The target is an archaeal MoaD/ThiS family protein.

Target sequence: MHIEVLCFGPLAEALGWRNRQVILPDAARIIDLVSQLGIEVWNTAGLAFAINGEMATSDSILTEGMEVALLPPLSGG

Starting antibody Fv, numbered sequentially along each chain: VH: QVQLQQSGPGLVKPSQTLSLTCAISGDSVTSSSSLWNWIRQSPSRGLEWLGRILLILRVYNDYALSVKSRITINPDTSKNQFSLQLNSVTPEDTAVYYCARRRMGPGKGFDIWGQGTLVTVSS VL: DIQMTQSPSSLSASVGDRVTITCRASQTISSYLAWYQQKPGKAPKLLIYAASTLQSGVPSRFSGSGSGTDFTLTISSLQPEDFATYYCQQESSGYTFGQGTKVEIK

Structure prediction before any mutation:
């Protein structure tokens, strides 16, 4: 399935991109997106999530055409 | 019916700060389902995205690499507006500046644009 | 960076003509492409999003097709108000616009 991923601030700087289309297996969760992007350290540091503008959790199930915002914690870059 | 109305000076001296404001009607700058953007257009660079903000719990920003060191985009929730500040401008920053809304959702594009403000960086 | 290349850069057409504008991405963007119309002195106006979805209020003579790297905007029967510059824009990775295609009368 195709998911658009939005990154902001220090996370976008660390990754080198601000938005990207990502392909995930059907029934993947946000935690699987985190693993595929290799950003687990950000998740343990308090990364927040939104799906189509609504707050979500790492356990949220993804479906085709969703847009996930990866919202970094306030500290540092 | 959503409308974006821009304001700000059209002439800025080199090395100074370009400041523009975008007023929103028919939507809220605090809407978590909208990204609020600045885009500029010049003959030499065409249409160029500059940056965006999302308000959900707090302000989240994202800026184009070409302007990242000089740009700030801020909301003003009491006035239902958002602003652009671009520091240390040069004649290369001469362009028509647009604010634009992008609804959340893949492939949505920029569905509402401000009227545009020509900003000339000169003398 | 994903580069967007439009063809042609300009064209001349008569009212009633079928007009086709193409846009090519430097790498796959799936269907994350928008088309805009811009008239002199005005802001761009969204016509089509997600490659083929017509924006509300846009006449049905406008259509978009394509996926991957090659995309087409078609105007089935050109009207006097359609003389403008048209831009494609991708959002699969960042936001990048094409250089524009100017559609002129004649």
């Amino acid at each position: 399935m195709h998911i658009e991923v939005l990154c902001f601030g220090p996370l976008a700087e660390a990754l080198g991109w601000r938005n990207r289309q990502v392909i995930l297996p059907d029934a993947a969760r946000i935690i699987d997106l985190v693993s595929q992007l290799g950003i687990e350290v950000w998740n343990t540091a308090g990364l927040a999530f939104a799906i189509n503008g609504e707050m979500a959790t790492s356990d949220s199930i993804l479906t085709e055409g969703m847009e996930v915002a990866l919202l970094p914690p306030l500290s540092g870059g | 019916q959503v409308q974006l109305q821009q304001s700000g000076p059209g002439l800025v001296k080199p090395s100074q700060t370009l400041s523009l404001t975008c007023a929103i009607s028919g939507d809220s700058v605090t809407s978590s389902s909208s990204l609020w953007n600045w885009i500029r257009q010049s003959p030499s660079r065409g249409l160029e995205w500059l940056g965006r903000i999302l308000l959900i719990l707090r302000v989240y920003n994202d800026y184009a690499l070409s302007v990242k060191s000089r740009i700030t985009i801020n909301p003003d929730t009491s006035k239902n507006q958002f602003s652009l500040q671009l520091n240390s401008v040069t004649p290369e920053d001469t362009a028509v500046y647009y604010c634009a809304r992008r609804r959340m959702g893949p492939g949505k594009g920029f569905d509402i644009w401000g009227q545009g403000t020509l900003v000339t960086v000169s003398s | 960076d994903i580069q967007m290349t439009q063809s042609p850069s300009s064209l001349s057409a008569s009212v009633g003509d079928r007009v086709t504008i193409t846009c090519r991405a430097s790498q796959t963007i799936s269907s994350y492409l928008a088309w805009y119309q811009q008239k002199p002195g005005k802001a761009p106006k969204l016509l089509i999003y997600a490659a083929s979805t017509l924006q509300s209020g846009v006449p049905s003579r406008f259509s978009g097709s394509g996926s991957g790297t090659d995309f087409t905007l078609t105007i089935s029967s050109l009207q006097p108000e359609d003389f403008a510059t048209y831009y494609c824009q991708q959002e699969s990775s960042g936001y990048t616009f094409g250089q524009g295609t100017k559609v002129e009368i004649k």

All structures and changes in binding described here are predictions, not measurements.

## Mutant 1

The mutation is heavy-chain tyrosine 60 to leucine, in CDR-H2, where the ring rests against target Phe8, Leu71 and Pro72. The mutant ranks lower than the start, which remains the running best. Leucine keeps the other contacts but misses Pro72, suggesting that the ring's reach matters.

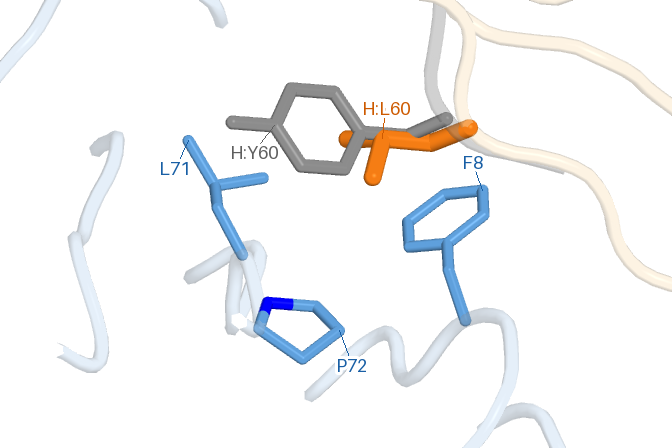
Heavy-chain tyrosine 60 (gray) to leucine (orange), with target Phe8, Leu71 and Pro72 (blue). The close-ups each come from a single predicted structure, whose polar contacts are dashed; the description keeps to bonds found in a majority of the models.

## Mutant 2

Heavy-chain arginine 102 to threonine (CDR-H3) accompanies light-chain glycine 94 to threonine (CDR-L3). The arginine forms a salt bridge with target Glu67, and the glycine backbone hydrogen-bonds to target Asn19. This pair ranks far lower. Both interactions disappear, and either loss could be responsible.

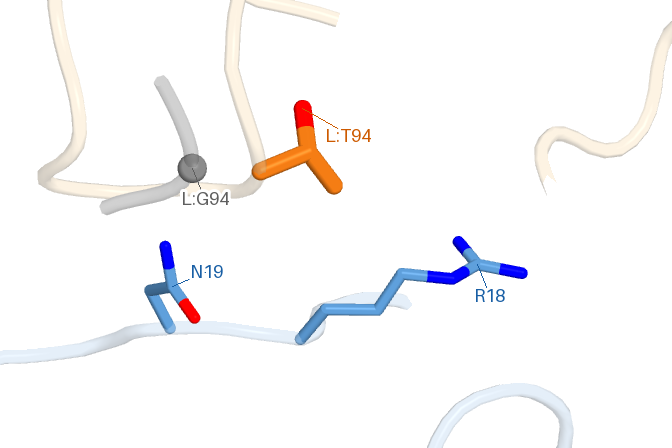
Light-chain glycine 94 to threonine, with target Arg18 and Asn19.

## Mutant 3

CDR-H1 takes heavy-chain serine 32 to arginine and serine 33 to threonine. Ser32 hydrogen-bonds to the target's Gly53 backbone, while Ser33 has no lasting partner. The ranking is about level, so the start is kept. A salt bridge from Arg32 to target Glu54 replaces the hydrogen bond, perhaps an even trade.

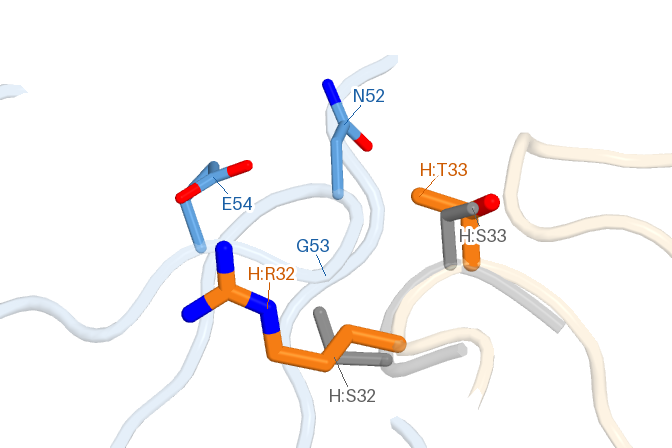
Heavy-chain serine 32 to arginine and serine 33 to threonine, with target Gly53 and Glu54.

## Mutant 4

Light-chain serine 93 to glutamate changes a CDR-L3 residue that only grazes target Asn19 and Arg20. It ranks higher and becomes the running best. The longer, negatively charged side chain forms a salt bridge with Arg20, the likely source of the gain.

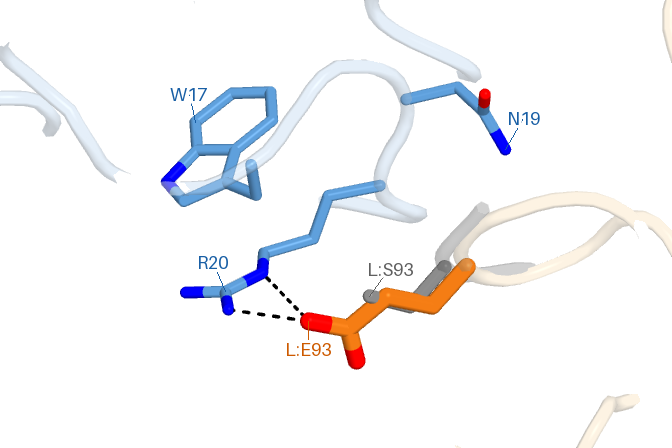
Light-chain serine 93 to glutamate, with target Asn19 and Arg20.

## Mutant 5

The heavy-chain mutations are serine 33 to histidine and, in CDR-H3, methionine 104 to phenylalanine and proline 106 to alanine. Ser33 is unengaged, Met104 touches target Leu6, Asn52 and Gly53, and Pro106 touches target Glu4 and Gly65 through Glu67. The mutant ranks higher, and all three carry forward.

His33 hydrogen-bonds to target Glu54 and the Asn52 backbone. Phe104 extends methionine's footprint to target Glu67 and Ala69, while Ala106 makes little contact. The new rings plausibly cover the surface better, though neither is tested alone.

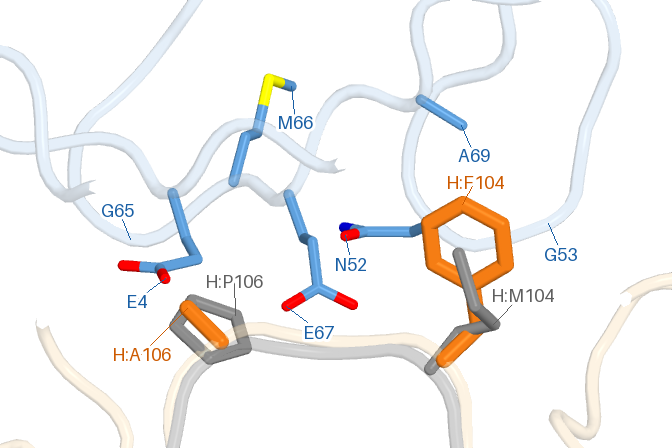
Heavy-chain methionine 104 to phenylalanine and proline 106 to alanine, with target Glu4, Glu67 and Ala69.

## Mutant 6

Light-chain glycine 94 to tryptophan and tyrosine 95 to isoleucine replace residues that meet target Asn19, by backbone hydrogen bonding and packing respectively. The result ranks lower. Trp94 lies against target Gly16 through Arg18 without that bond, and Ile95 only brushes Asn19. The added surface apparently cannot compensate.

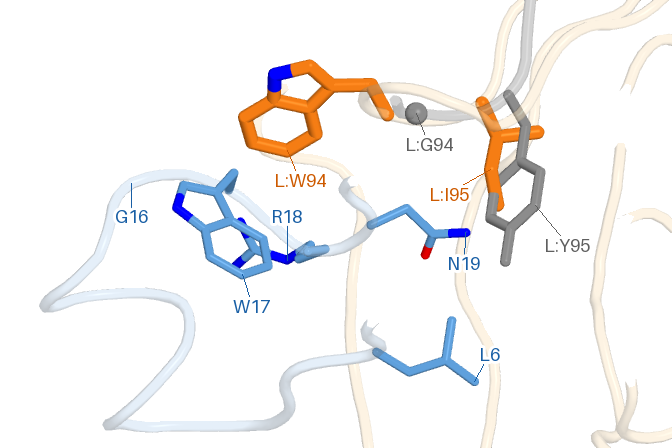
Light-chain glycine 94 to tryptophan and tyrosine 95 to isoleucine, with target Gly16 through Asn19.

## Mutant 7

Heavy-chain glycine 105 to leucine and alanine 106 to serine join light-chain tyrosine 32 to glycine (CDR-L1). The Gly105 backbone bonds to target Glu67, which Ala106 skims, and Tyr32 touches target Glu4 and Gln21. The mutant roughly ties with the running best and is not kept. Leu105 retains the bond and Ser106 also bonds to Glu67, possibly offsetting the lost tyrosine contacts.

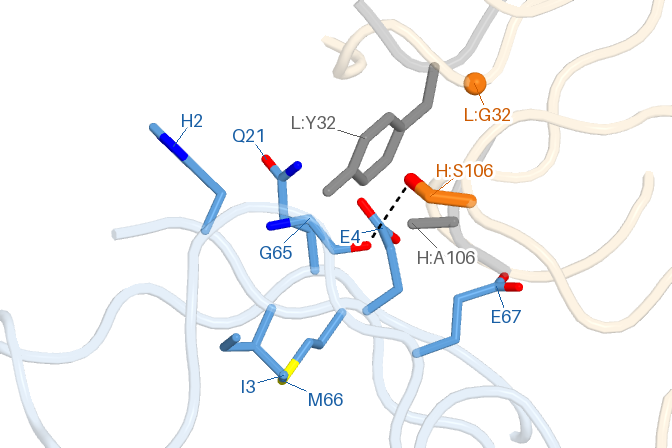
Heavy-chain alanine 106 to serine and light-chain tyrosine 32 to glycine, with target Glu4, Gln21 and Glu67.

## Mutant 8

Light-chain serine 92 to tryptophan alters a CDR-L3 residue paired backbone to backbone with target Gln21. It ranks lower. Tryptophan touches Gln21 but loses the hydrogen bond, and light-chain Tyr32 loses target Glu4. A bulky side chain may keep this loop from seating closely.

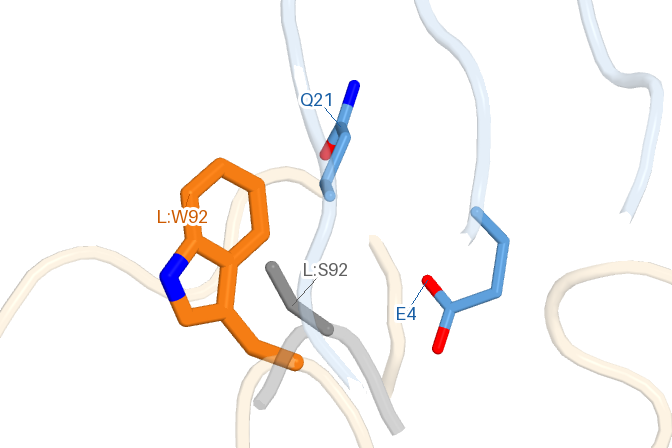
Light-chain serine 92 to tryptophan, with target Glu4 and Gln21.

## Mutant 9

Heavy-chain arginine 58 to asparagine (CDR-H2) comes with light-chain tyrosine 32 to leucine. Arg58 bonds to the target's Pro72 backbone and touches its Leu74, while Tyr32 meets target Glu4 and Gln21. Ranking higher, this becomes the running best.

The smaller residues keep only Leu74 and Gln21, respectively. However, heavy-chain Tyr60 now reaches Leu74, and the light-chain Glu91 backbone bonds to target Asn19, so the benefit may be indirect.

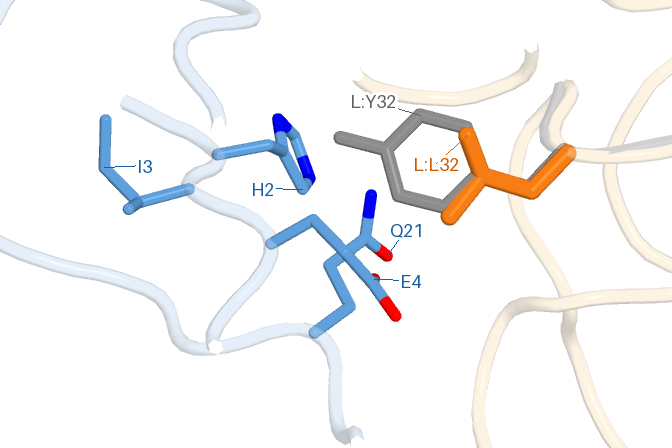
Light-chain tyrosine 32 to leucine, with target Glu4 and Gln21.

## Mutant 10

Next are heavy-chain asparagine 61 to methionine (CDR-H2) and light-chain glutamate 91 to serine (CDR-L3). The old backbones bond to target Gly9 and Asn19, respectively, and Glu91 sits near the like-charged target Glu67. The pair ranks lower. Both bonds survive and the like-charge pairing vanishes, so these contacts do not explain the drop.

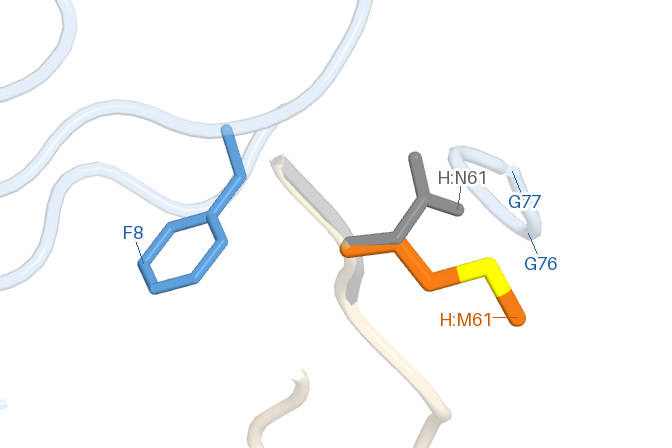
Heavy-chain asparagine 61 to methionine, with target Phe8, Gly76 and Gly77.

## Mutant 11

Heavy-chain leucine 57 to aspartate replaces a CDR-H2 side chain lying against target Met55. The ranking hardly moves, and leucine stays. Aspartate finds no stable partner, which suggests that the leucine contact contributes little.

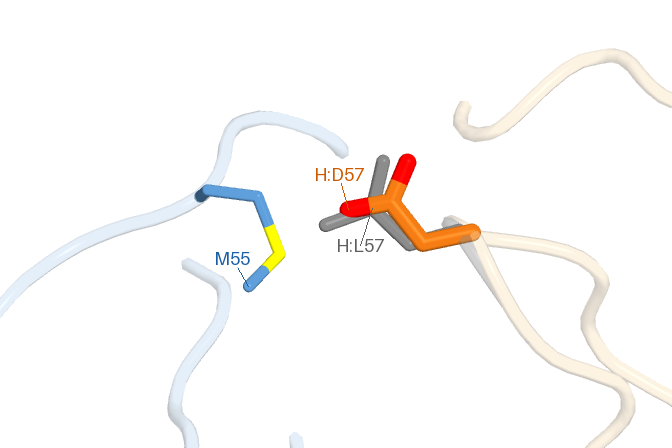
Heavy-chain leucine 57 to aspartate, with target Met55.

## Mutant 12

Heavy-chain asparagine 58 to arginine, phenylalanine 104 to methionine and alanine 106 to proline restore starting residues. Asn58 touches target Leu74, Phe104 covers a patch including target Ala50, Glu67 and Ala69, and Ala106 is scarcely engaged. Together they rank lower. Arginine regains its bond to target Pro72, and proline meets target Glu4 and Gly65, but methionine's narrower coverage may outweigh these gains.

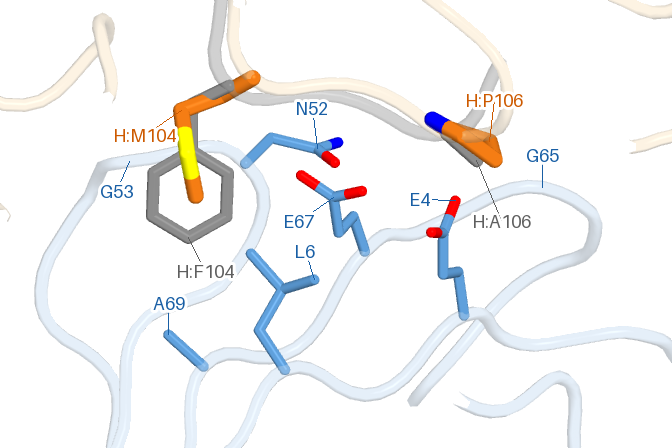
Heavy-chain phenylalanine 104 to methionine and alanine 106 to proline, with target Glu4, Glu67 and Ala69.

## Mutant 13

CDR-H2 receives heavy-chain leucine 54 to valine and tyrosine 60 to arginine. Both old residues touch target Phe8, and Tyr60 also covers target Leu71, Pro72 and Leu74. This ranks lower. Val54 still meets Phe8, while Arg60 bonds to the Pro72 backbone but no longer rests against Pro72 or Leu74. This nonpolar patch probably prefers tyrosine's ring.

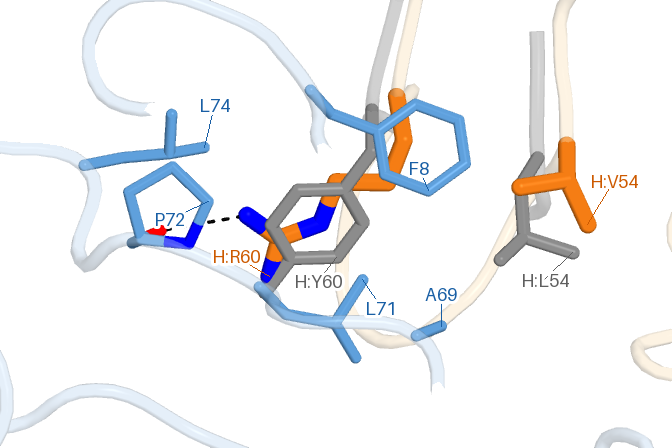
Heavy-chain leucine 54 to valine and tyrosine 60 to arginine, with target Phe8, Pro72 and Leu74.

## Mutant 14

Heavy-chain tyrosine 60 to glutamine and phenylalanine 104 to aspartate accompany light-chain glycine 94 to alanine. The rings cover patches around target Phe8 and Leu6, and the glycine bonds to target Asn19. The combination ranks far lower. Ala94 keeps the bond, but Gln60 loses target Pro72 and Leu74, and Asp104 retains only target Asn52 and Gly53. Lost hydrophobic burial is a likely cause.

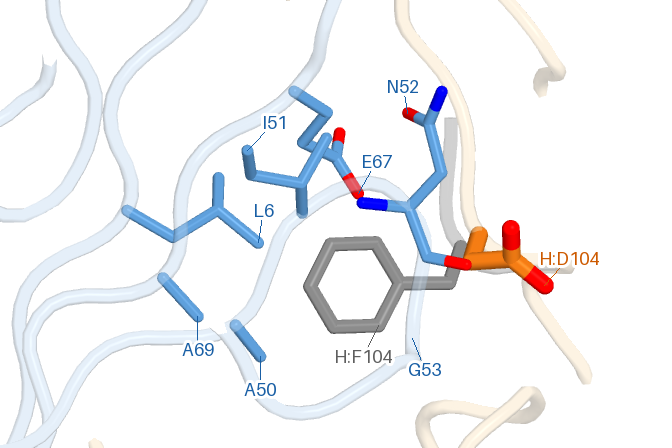
Heavy-chain phenylalanine 104 to aspartate, with target Leu6, Asn52, Gly53 and Glu67.

## Mutant 15

Heavy-chain isoleucine 56 to glutamate, valine 59 to isoleucine and tyrosine 60 to histidine all lie in CDR-H2. Ile56 touches target Met55 and Leu71, Val59 grazes target Leu74, and Tyr60 covers the target's Phe8 patch. The mutant ranks far lower. Ile59 is unengaged, His60 misses target Pro72 and Leu74, and Glu56 holds a charge against nonpolar Met55 and Leu71, which is probably costly.

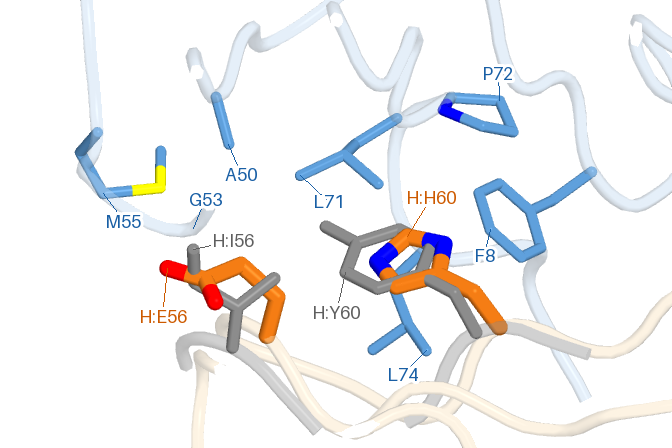
Heavy-chain isoleucine 56 to glutamate and tyrosine 60 to histidine, with target Phe8, Met55 and Leu71.

## Mutant 16

Heavy-chain histidine 33 to leucine and leucine 54 to valine join light-chain glutamate 93 to tyrosine. The old residues engage target Glu54, Phe8 and Arg20, respectively. A lower ranking follows. Val54 keeps Phe8, but Leu33 loses the hydrogen bond, and Tyr93 touches Arg20 without a salt bridge. Packing seems a poor substitute for these polar interactions.

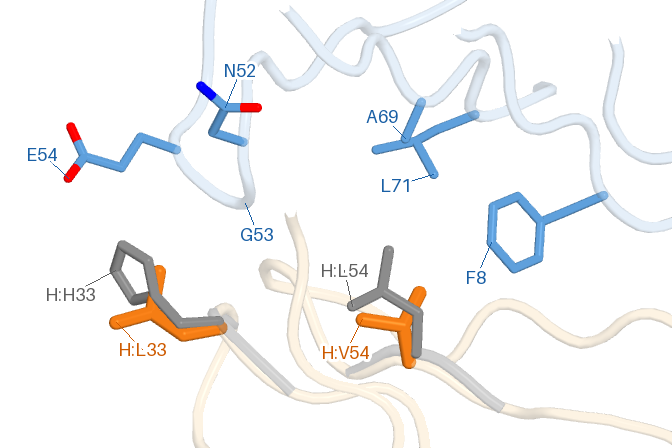
Heavy-chain histidine 33 to leucine and leucine 54 to valine, with target Phe8, Gly53 and Glu54.

## Mutant 17

Heavy-chain isoleucine 56 to serine accompanies light-chain serine 30 to arginine (CDR-L1) and serine 92 to arginine. Ile56 touches target Met55 and Leu71, and both light-chain serines bond to target Gln21. This set ranks far lower. Arg30 engages target His2 and Glu64, and Arg92 keeps its backbone bond, but Ser56 scarcely reaches its neighbors. Lost hydrophobic contact, or bulk at position 92, may be responsible.

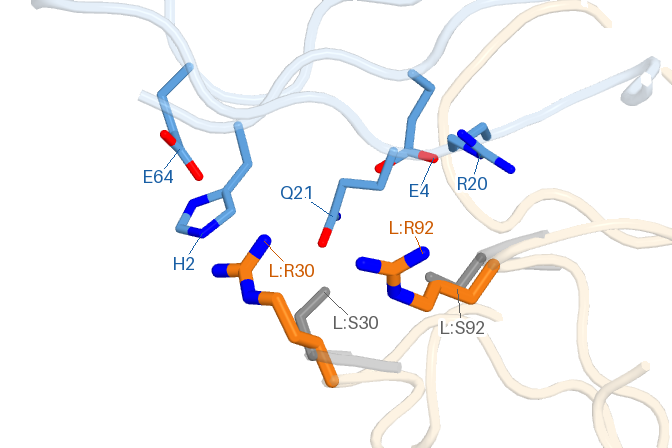
Light-chain serine 30 to arginine and serine 92 to arginine, with target His2, Gln21 and Glu64.

## What the predictions favor

The best design is mutant 9, which includes the mutations of mutants 4 and 5 and ranks far higher than the start.

Its sequence: VH: QVQLQQSGPGLVKPSQTLSLTCAISGDSVTSSHSLWNWIRQSPSRGLEWLGRILLILNVYNDYALSVKSRITINPDTSKNQFSLQLNSVTPEDTAVYYCARRRFGAGKGFDIWGQGTLVTVSS VL: DIQMTQSPSSLSASVGDRVTITCRASQTISSLLAWYQQKPGKAPKLLIYAASTLQSGVPSRFSGSGSGTDFTLTISSLQPEDFATYYCQQESEGYTFGQGTKVEIK

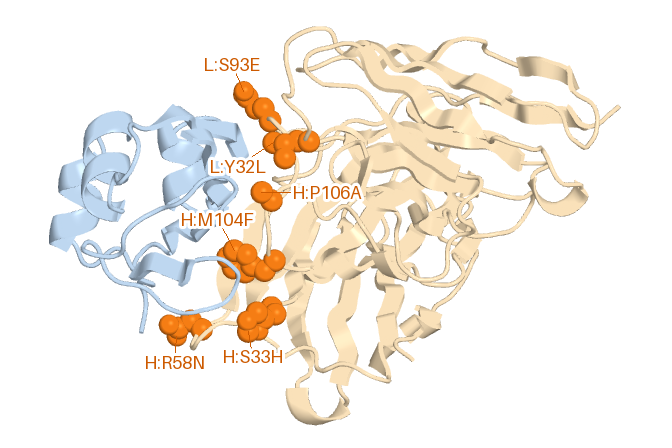
The final complex, with the target pale blue, the binder pale orange and changed side chains as orange spheres.

The predictions favor large aromatic rings at heavy-chain 60 and 104, covering the target's Phe8 and Leu6 patches, and a hydrophobic side chain at heavy-chain 56. Around these, they favor complementary polar groups: light-chain Glu93 for target Arg20, heavy-chain Arg102 for target Glu67, and heavy-chain His33 for target Glu54. Heavy-chain Asn58 and light-chain Leu32 are favored as a pair, while heavy-chain 57 appears tolerant.

They disfavor small or charged replacements on the nonpolar patches, and larger residues at light-chain Ser92 and Gly94, whose backbones bond to the target's Asn19 to Gln21 strand. Only heavy-chain 57 and 60 and light-chain 92 and 93 are tested singly, so the other preferences are inferred from combined mutations.